# Reading a nanobody interface with a helix-turn-helix protein

The starting design is a 122-residue nanobody that lies across the helices of its target, an HTH cro/C1-type domain-containing protein, and pairs with a strand near the end of the target chain.

Target sequence: MVRNPLTPEQIAAGRRLGARLRELRDDRPLGDVALGAGISPETLRKIETGRMPTPAFATIAALARALGVSLDDLALVLDAEVVRAG

Starting nanobody: EVQLVESGGGLVQPGRSLTLSCAASGFTFSIHAMGWYRQAPGKQRELVAAIRKTKTKYADSVKGRFTISRDNAKNSIYLQMNSLRPEDTALYYCALILLLEFGDSVVVLVYWGQGTQVTVSS

In silico complex, binder last:
């Protein structure tokens, strides 16, 4: 799958994606979403915390379906402007 | 492509009311937080109101006077602004808001509209 070391940009993108997935999960239990996506709770936790910054495409697609969002919705974190909490 | 188009701004006298509208496209409208920010000359852009699903949040300066609402069928949010005051004068921006939590910290990411001017002057 991935053969080269991850760049800082790839790591940062993975952290944004994971945090976004956690926000979209909202108050749903982590285990329920993981089950719906066909992955272990440990795998979802790693994804949400950025410990697994480049999950397989099939995994991201299953998470999108489990959360009721599109892949384009998840990609929004890549181009958004940073604004601190106000 | 995210598009946010504000309308409804104008020049009004103090004490009057105004309704801002924002039509959104390019994302799944119903699942994202959205809101209104404003920027007065020489000041930083500040959150005025936000809505996610049915939960709302307001800046202290506008509580009780402004009401944010959402119509998922029209892919739109609104800001009802009552009892307007000169200090509400600002460029008002519709925003798509992405909250990212990293342990104890929160990062806010935003997509902006072009803004609509509200001027409250006698």
């Amino acid at each position: 799958m991935v053969r080269n070391p991850l760049t800082p940009e790839q790591i940062a993108a993975g952290r944004r994606l994971g945090a976004r997935l956690r926000e979209l999960r909202d108050d749903r239990p982590l285990g329920d979403v993981a089950l719906g996506a066909g992955i272990s709770p440990e795998t979802l936790r790693k994804i949400e915390t950025g410990r697994m910054p480049t999950p397989a495409f099939a995994t991201i697609a299953a998470l999108a379906r489990a959360l009721g969002v599109s892949l384009d919705d998840l990609a929004l974190v890549l181009d958004a402007e940073v604004v601190r909490a106000g | 492509e995210v598009q946010l188009v504000e309308s409804g701004g104008g020049l009004v006298q103090p004490g009057r009311s105004l309704t801002l509208s924002c039509a959104a496209s390019g994302f799944t409208f119903s699942i994202h937080a959205m809101g209104w920010y404003r920027q007065a000359p020489g000041k930083q852009r500040e959150l005025v109101a936000a809505i996610r699903k049915t939960k709302t949040k307001y800046a202290d300066s506008v509580k009780g006077r402004f009401t944010i609402s959402r119509d998922n069928a029209k892919n739109s949010i609104y800001l009802q602004m009552n009892s307007l005051r000169p200090e509400d004068t600002a460029l008002y921006y519709c925003a798509l808001i992405l909250l990212l939590e990293f342990g104890d910290s929160v990062v806010v990411l935003v997509y902006w509209g072009q803004g609509t001017q509200v001027t409250v002057s006698s």

Numbering runs sequentially along each chain and follows no antibody scheme. All structures and binding effects here are computed, not measured.

In the binder's CDR1, Thr28 and His32 hydrogen-bond to target Asp73, while Arg52 and Lys53 of CDR2 form salt bridges with the acidic patch made by target Glu23 and Asp26. CDR3 rests Leu98, Leu100, Phe102, Leu109 and Tyr111 against the helices, and its Val108 and Val110 pair backbone to backbone with target Val83 and Glu81.

Each candidate makes one mutation in the current lead, the best design so far, and is compared with it. Mutations always refer to the binder.

## The helical face

For the His32Asn candidate, predicted affinity rises relative to the starting design. In CDR1, His32 hydrogen-bonds to target Arg20 and Asp73 and packs against the latter. Asn32 keeps only the bond to Arg20, and binder Phe27 comes to rest on target Leu76. The smaller polar side chain may let the loop settle better, even with fewer contacts of its own. This candidate becomes the current lead.

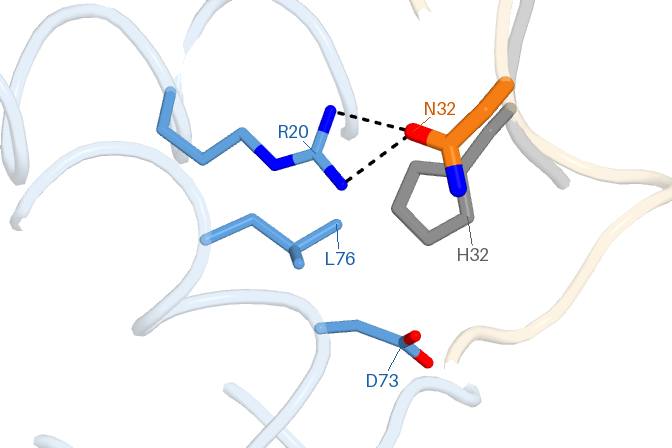
His32Asn is shown with the old side chain in gray, the new one in orange, and target Arg20, Asp73 and Leu76 in blue. Only one of the repeated predictions is pictured each time, with dashes for its possible hydrogen bonds; some don't hold up in repeat predictions, and the text doesn't count them.

With Leu109Val, the binder is expected to bind less tightly. Leu109 in CDR3 reaches target Arg16, Val77, Ala80 and Val82, spanning helices and strand. Valine instead pairs its backbone with Glu81 and touches Val83, the role Val110 has in the lead. This suggests that the shorter side chain cannot fill the site and the strand pairing slips. Leucine stays.

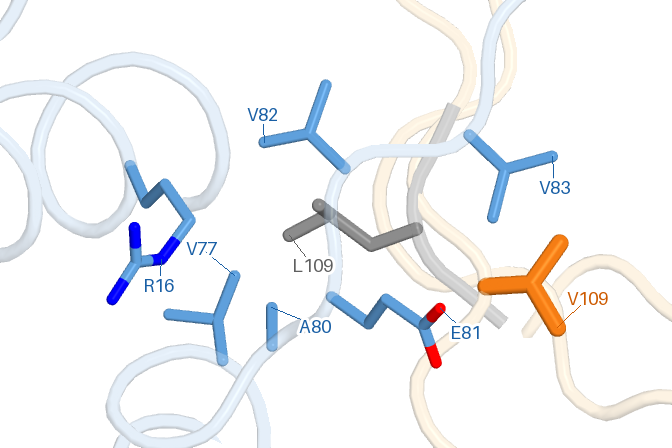
Leu109Val is shown among target Arg16, Val77, Ala80, Glu81, Val82 and Val83.

The computation predicts that Tyr111Leu weakens binding. At this late CDR3 position, both side chains lie against target Leu76, Asp79 and Ala80, but only tyrosine hydrogen-bonds to the Leu76 backbone. Nonpolar bulk alone appears to be insufficient, and the mutation is dropped.

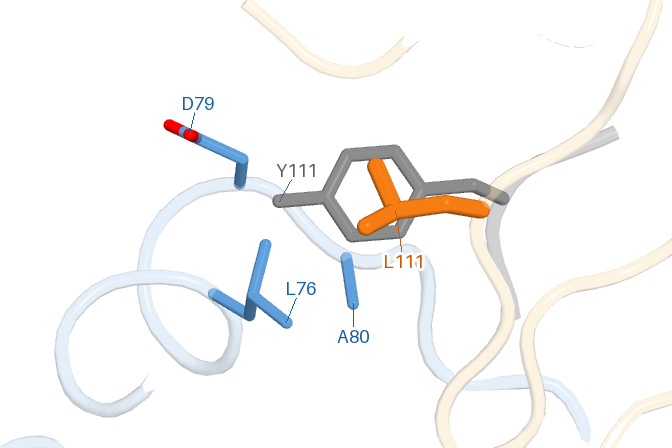
Tyr111Leu is shown beside target Leu76, Asp79 and Ala80.

For Phe102Asp, modelled affinity stays about level. Phe102 in CDR3 leans on target Arg15 and Ala19, whereas aspartate finds no lasting partner. Binder Leu99 picks up Ala19 as Leu100 leaves it, and the Leu98 backbone bonds to target Arg20. Either the ring contributes little or these adjustments compensate. The current lead keeps phenylalanine.

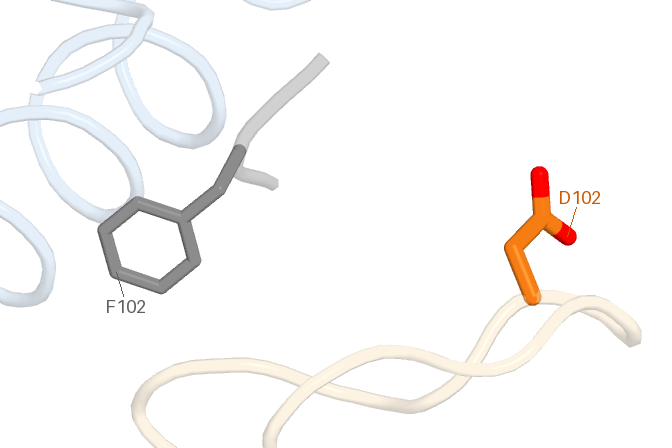
Phe102Asp is shown with the old binder overlaid on the new pose and no target residue near enough to draw.

With Leu98Trp, binding is expected to be far weaker. Leu98 in CDR3 sits on target Leu76 and Val77, and tryptophan extends to Arg20 and Ala80 as well. However, binder Tyr111 loses both its packing and its hydrogen bond with Leu76, and binder Leu100 leaves Arg20. The large ring probably gains its contacts by crowding its neighbours, and it is not kept.

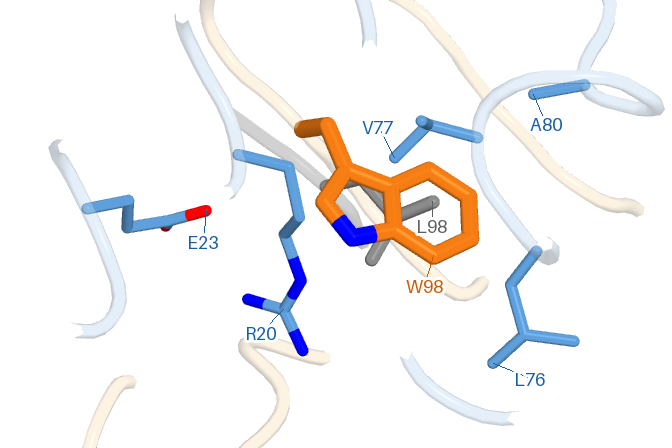
Leu98Trp is shown with target Arg20, Glu23, Leu76, Val77 and Ala80.

Thr28His is predicted to leave binding essentially unchanged. This CDR1 threonine bonds to target Asp73 through both backbone and side chain. Histidine gives up the backbone bond but still hydrogen-bonds to Asp73 and also packs against it. Either donor seems to suit the carboxylate, and the lead retains threonine.

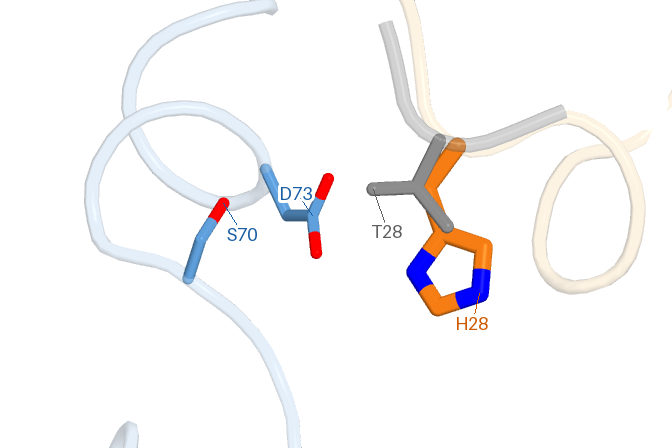
Thr28His is shown next to target Ser70 and Asp73.

## CDR3 at the target's C-terminal tail

For Val107Asp, predicted affinity rises. Val107 only grazes target Val82. Aspartate forms a salt bridge with target Arg16, rests against Ala85 and hydrogen-bonds to the Gly86 backbone. Elsewhere, binder Tyr111 gains a bond to the target's Ala80 backbone, while binder Arg52 loses its bridge to Asp26. An acid plausibly makes better use of these arginine-bearing surroundings than valine does. Asp107 joins Asn32 in the current lead.

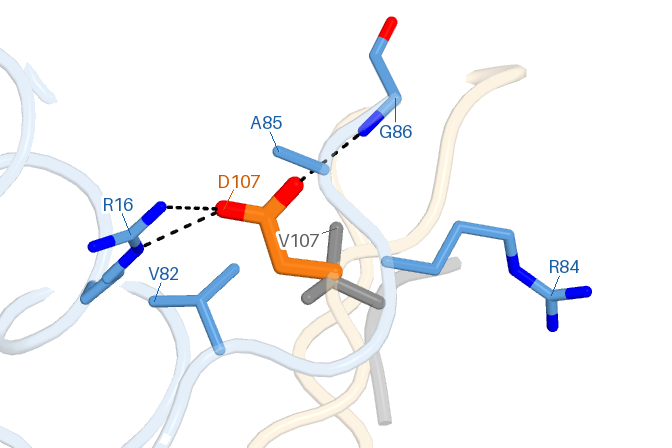
Val107Asp is shown with target Arg16, Val82, Arg84, Ala85 and Gly86.

With Ser105Pro, the binder is expected to bind more tightly. Serine contacts target Gly86 and proline merely brushes Ala85, so direct contact does not explain the gain. Proline restricts the backbone and may favor a different loop shape. Consistent with that, binder Leu99 now packs against target Ala19 and Arg20 and bonds through its backbone to Glu23, while binder Leu100 leaves Arg16 and Ala19. The mutation is carried forward, and in this new lead Asp107 pairs with target Arg84.

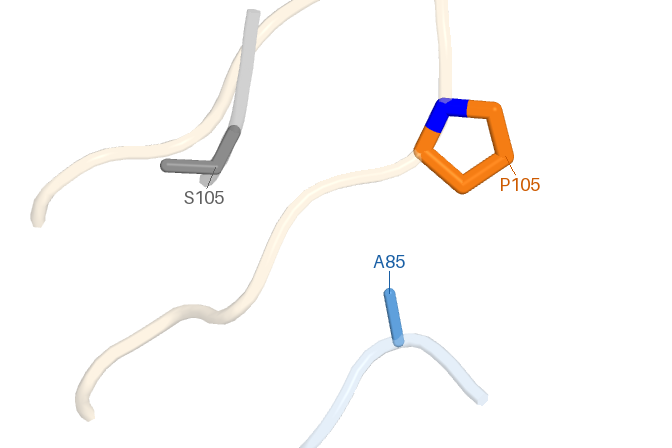
Ser105Pro is shown near target Ala85, with the old binder overlaid on the new pose.

## The paired strand and the neighbouring helices

Val110Arg is predicted to weaken binding greatly. Arginine preserves this CDR3 position's backbone pairing with target Glu81 but loses valine's packing against Val83, and it forms no salt bridge in return. Valine's branched side chain favors strands and suits a nonpolar neighbour, so backbone pairing is probably only part of its job. Valine stays.

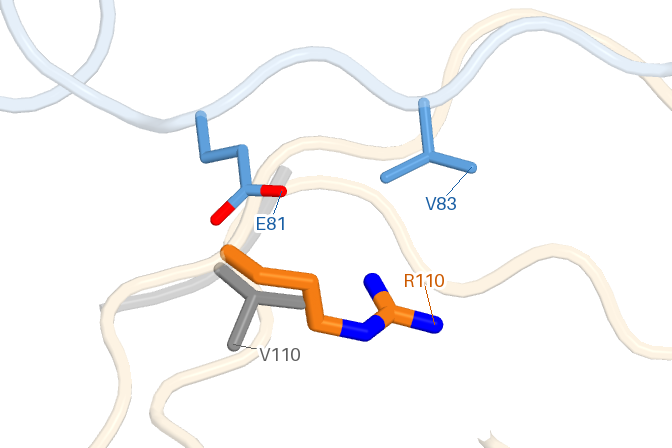
Val110Arg is shown opposite target Glu81 and Val83.

For Leu99Ile, computed affinity falls sharply. Leu99 in CDR3 lies across target Ala19, Arg20 and Glu23, with its backbone bonded to Glu23. Isoleucine holds only Ala19, and binder Val110 also loses its packing on target Val83. Because the two side chains are isomers, the likely cause is shape: branching next to the backbone seems to fit this helix surface poorly. The lead is unchanged.

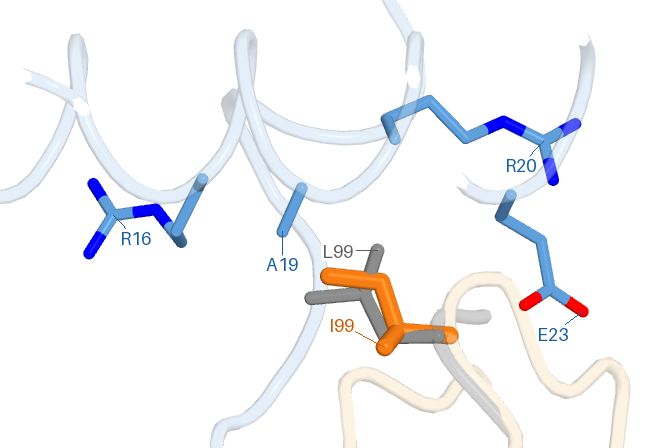
Leu99Ile is shown against target Arg16, Ala19, Arg20 and Glu23.

With Leu99Phe, the binder is expected to bind less tightly. Phenylalanine keeps leucine's contacts and adds target Arg16 and Val77. Keeping them may be why it fares better than isoleucine, but the contacts do not explain why it trails leucine, which remains in place.

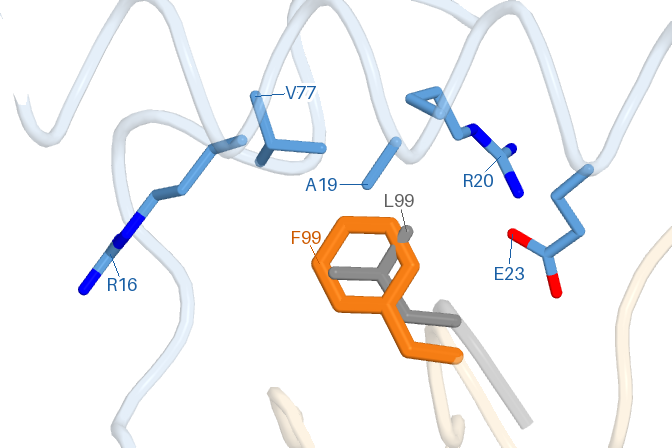
Leu99Phe is shown against target Arg16, Ala19, Arg20, Glu23 and Val77.

The computation predicts that Val110Lys weakens binding by a wide margin. Lysine reaches target Asp79 and forms a salt bridge, but both the backbone pairing with Glu81 and the packing on Val83 disappear. The new charge pair apparently cannot repay that cost, and the candidate is set aside. Both basic residues tried here lose Val83, which points to the value of that nonpolar contact.

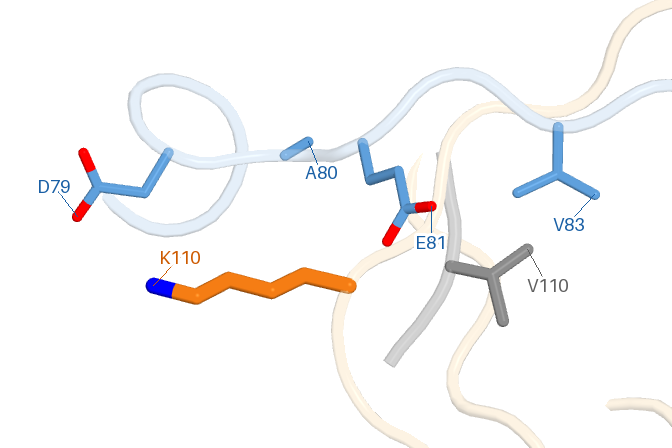
Val110Lys is shown with target Asp79, Ala80, Glu81 and Val83.

For Val108Gly, predicted affinity falls. In the current lead, this CDR3 valine meets target Val83 through both backbone pairing and side-chain packing. Glycine retains only the pairing, and its flexibility may also loosen the strand. It is not adopted.

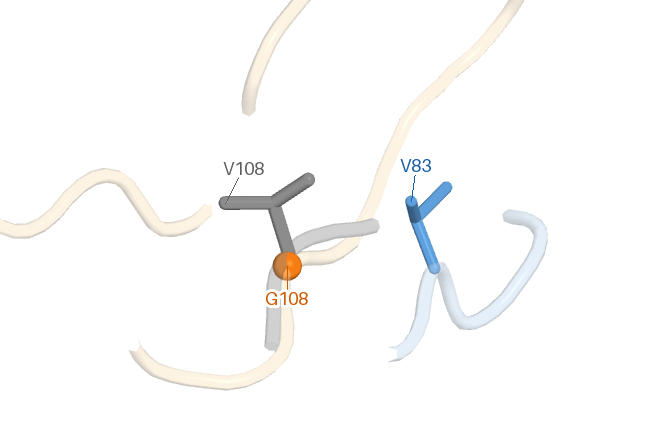
Val108Gly is shown opposite target Val83.

With Leu96Pro, the binder is expected to bind far less tightly. Leu96, at the base of CDR3, only skims target Leu76, and proline has no stable target contact. Further along, binder Leu99 loses its bond to target Glu23, and binder Asp107 loses its packing on Arg84 and its bond to Ala85. Proline lacks a backbone NH and may distort the footing of the whole loop. The lead keeps leucine.

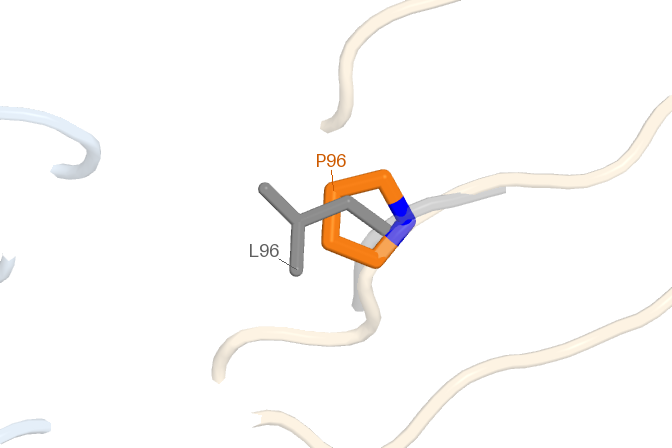
Leu96Pro is shown with the old binder overlaid on the new pose and no target residue within drawing range.

Val108Ala is predicted to weaken binding. Like glycine, alanine maintains the backbone pairing with target Val83 but loses the packing against it. A methyl group seems too short to replace valine, so the lead stands.

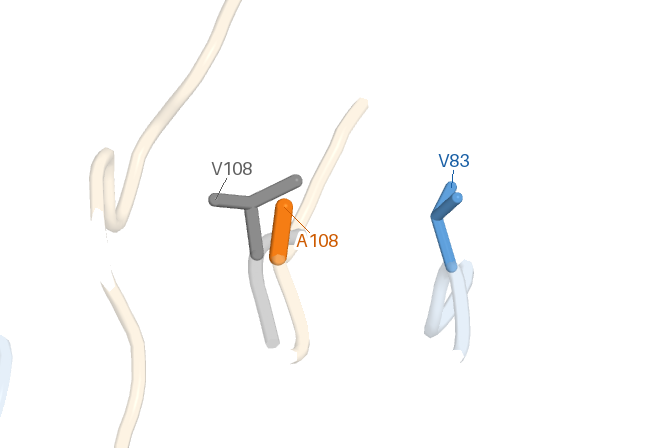
Val108Ala is shown beside target Val83.

For Val108Leu, modelled affinity drops steeply. The backbone pairing again survives, yet the larger side chain also fails to pack against target Val83, and binder Trp112 in the framework loses its contact there too. With smaller and larger replacements both faring worse, the position appears to need valine's compact, branched shape. Valine is retained.

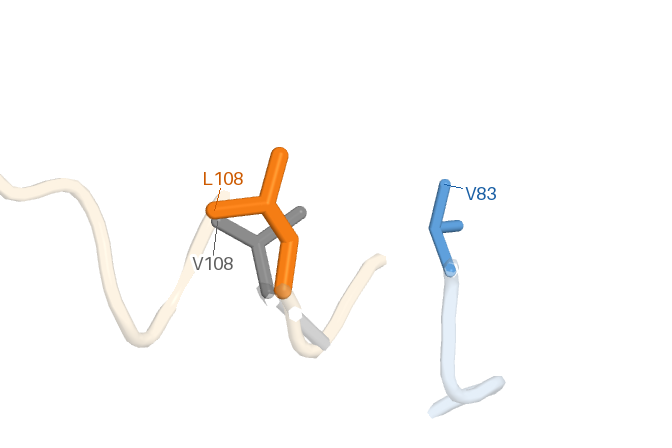
Val108Leu is shown facing target Val83.

With Tyr111Ile, binding is expected to be much weaker. Isoleucine still touches target Leu76, Asp79 and Ala80 but, like leucine, cannot supply tyrosine's hydrogen bond to the Leu76 backbone. Its branching may add a further penalty, although the two mutations are made in different leads and are not strictly comparable. Tyrosine stays.

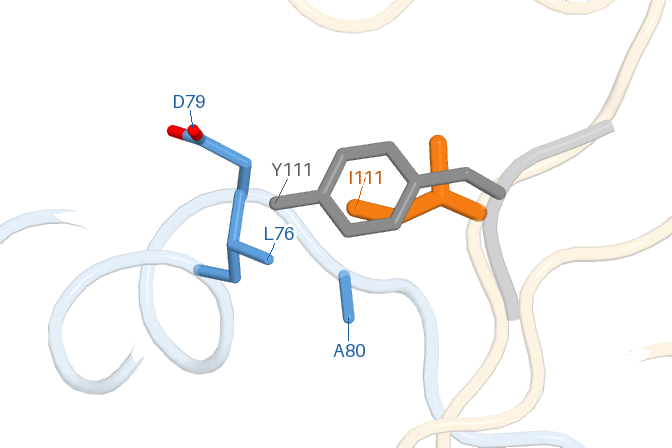
Tyr111Ile is shown with target Leu76, Asp79 and Ala80.

## The interface as a whole

The best design overall is the Ser105Pro candidate, which also carries His32Asn and Val107Asp. Its interface is modelled with confidence, and it is predicted to bind far better than the starting design.

Final nanobody: EVQLVESGGGLVQPGRSLTLSCAASGFTFSINAMGWYRQAPGKQRELVAAIRKTKTKYADSVKGRFTISRDNAKNSIYLQMNSLRPEDTALYYCALILLLEFGDPVDVLVYWGQGTQVTVSS

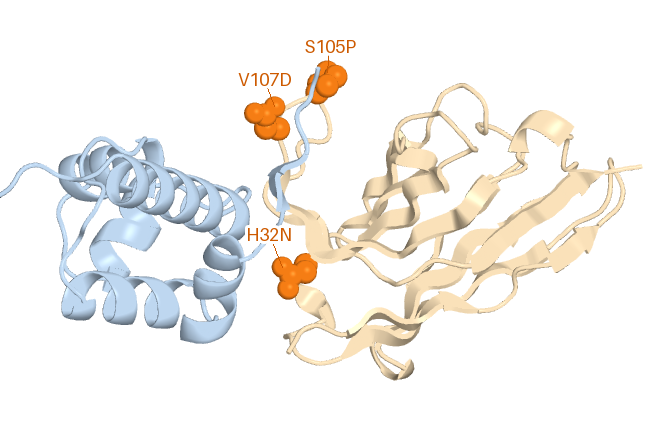
The final complex is shown with the target in pale blue, the binder in pale orange, and the side chains from His32Asn, Ser105Pro and Val107Asp as orange spheres.

The predictions favor a binder whose CDR3 pairs with the target strand from Glu81 to Val83 while fitting closely against the helices. Valines at binder positions 108 and 110 combine backbone pairing with packing on target Val83. Leucines at 98, 99 and 109 cover the helical surface, and Tyr111 adds a hydrogen bond to its packing.

Around that core, the models prefer a small polar residue at binder position 32 facing target Arg20, an acid at 107 near the target's arginines, and proline at 105, probably for loop shape. Binder Arg52 and Lys53 complement target Glu23 and Asp26, though no candidate tests them. Positions 28 and 102 each tolerate the one replacement tried.

The changes to avoid, on these predictions, are a bulky ring at 98, isoleucine or phenylalanine at 99, a shorter side chain at 109, resizing 108, long basic residues at 110, aliphatic residues at 111 and proline at 96. In the core, a side chain that fits and preserves its neighbours' contacts is favored over one that simply touches more of the target.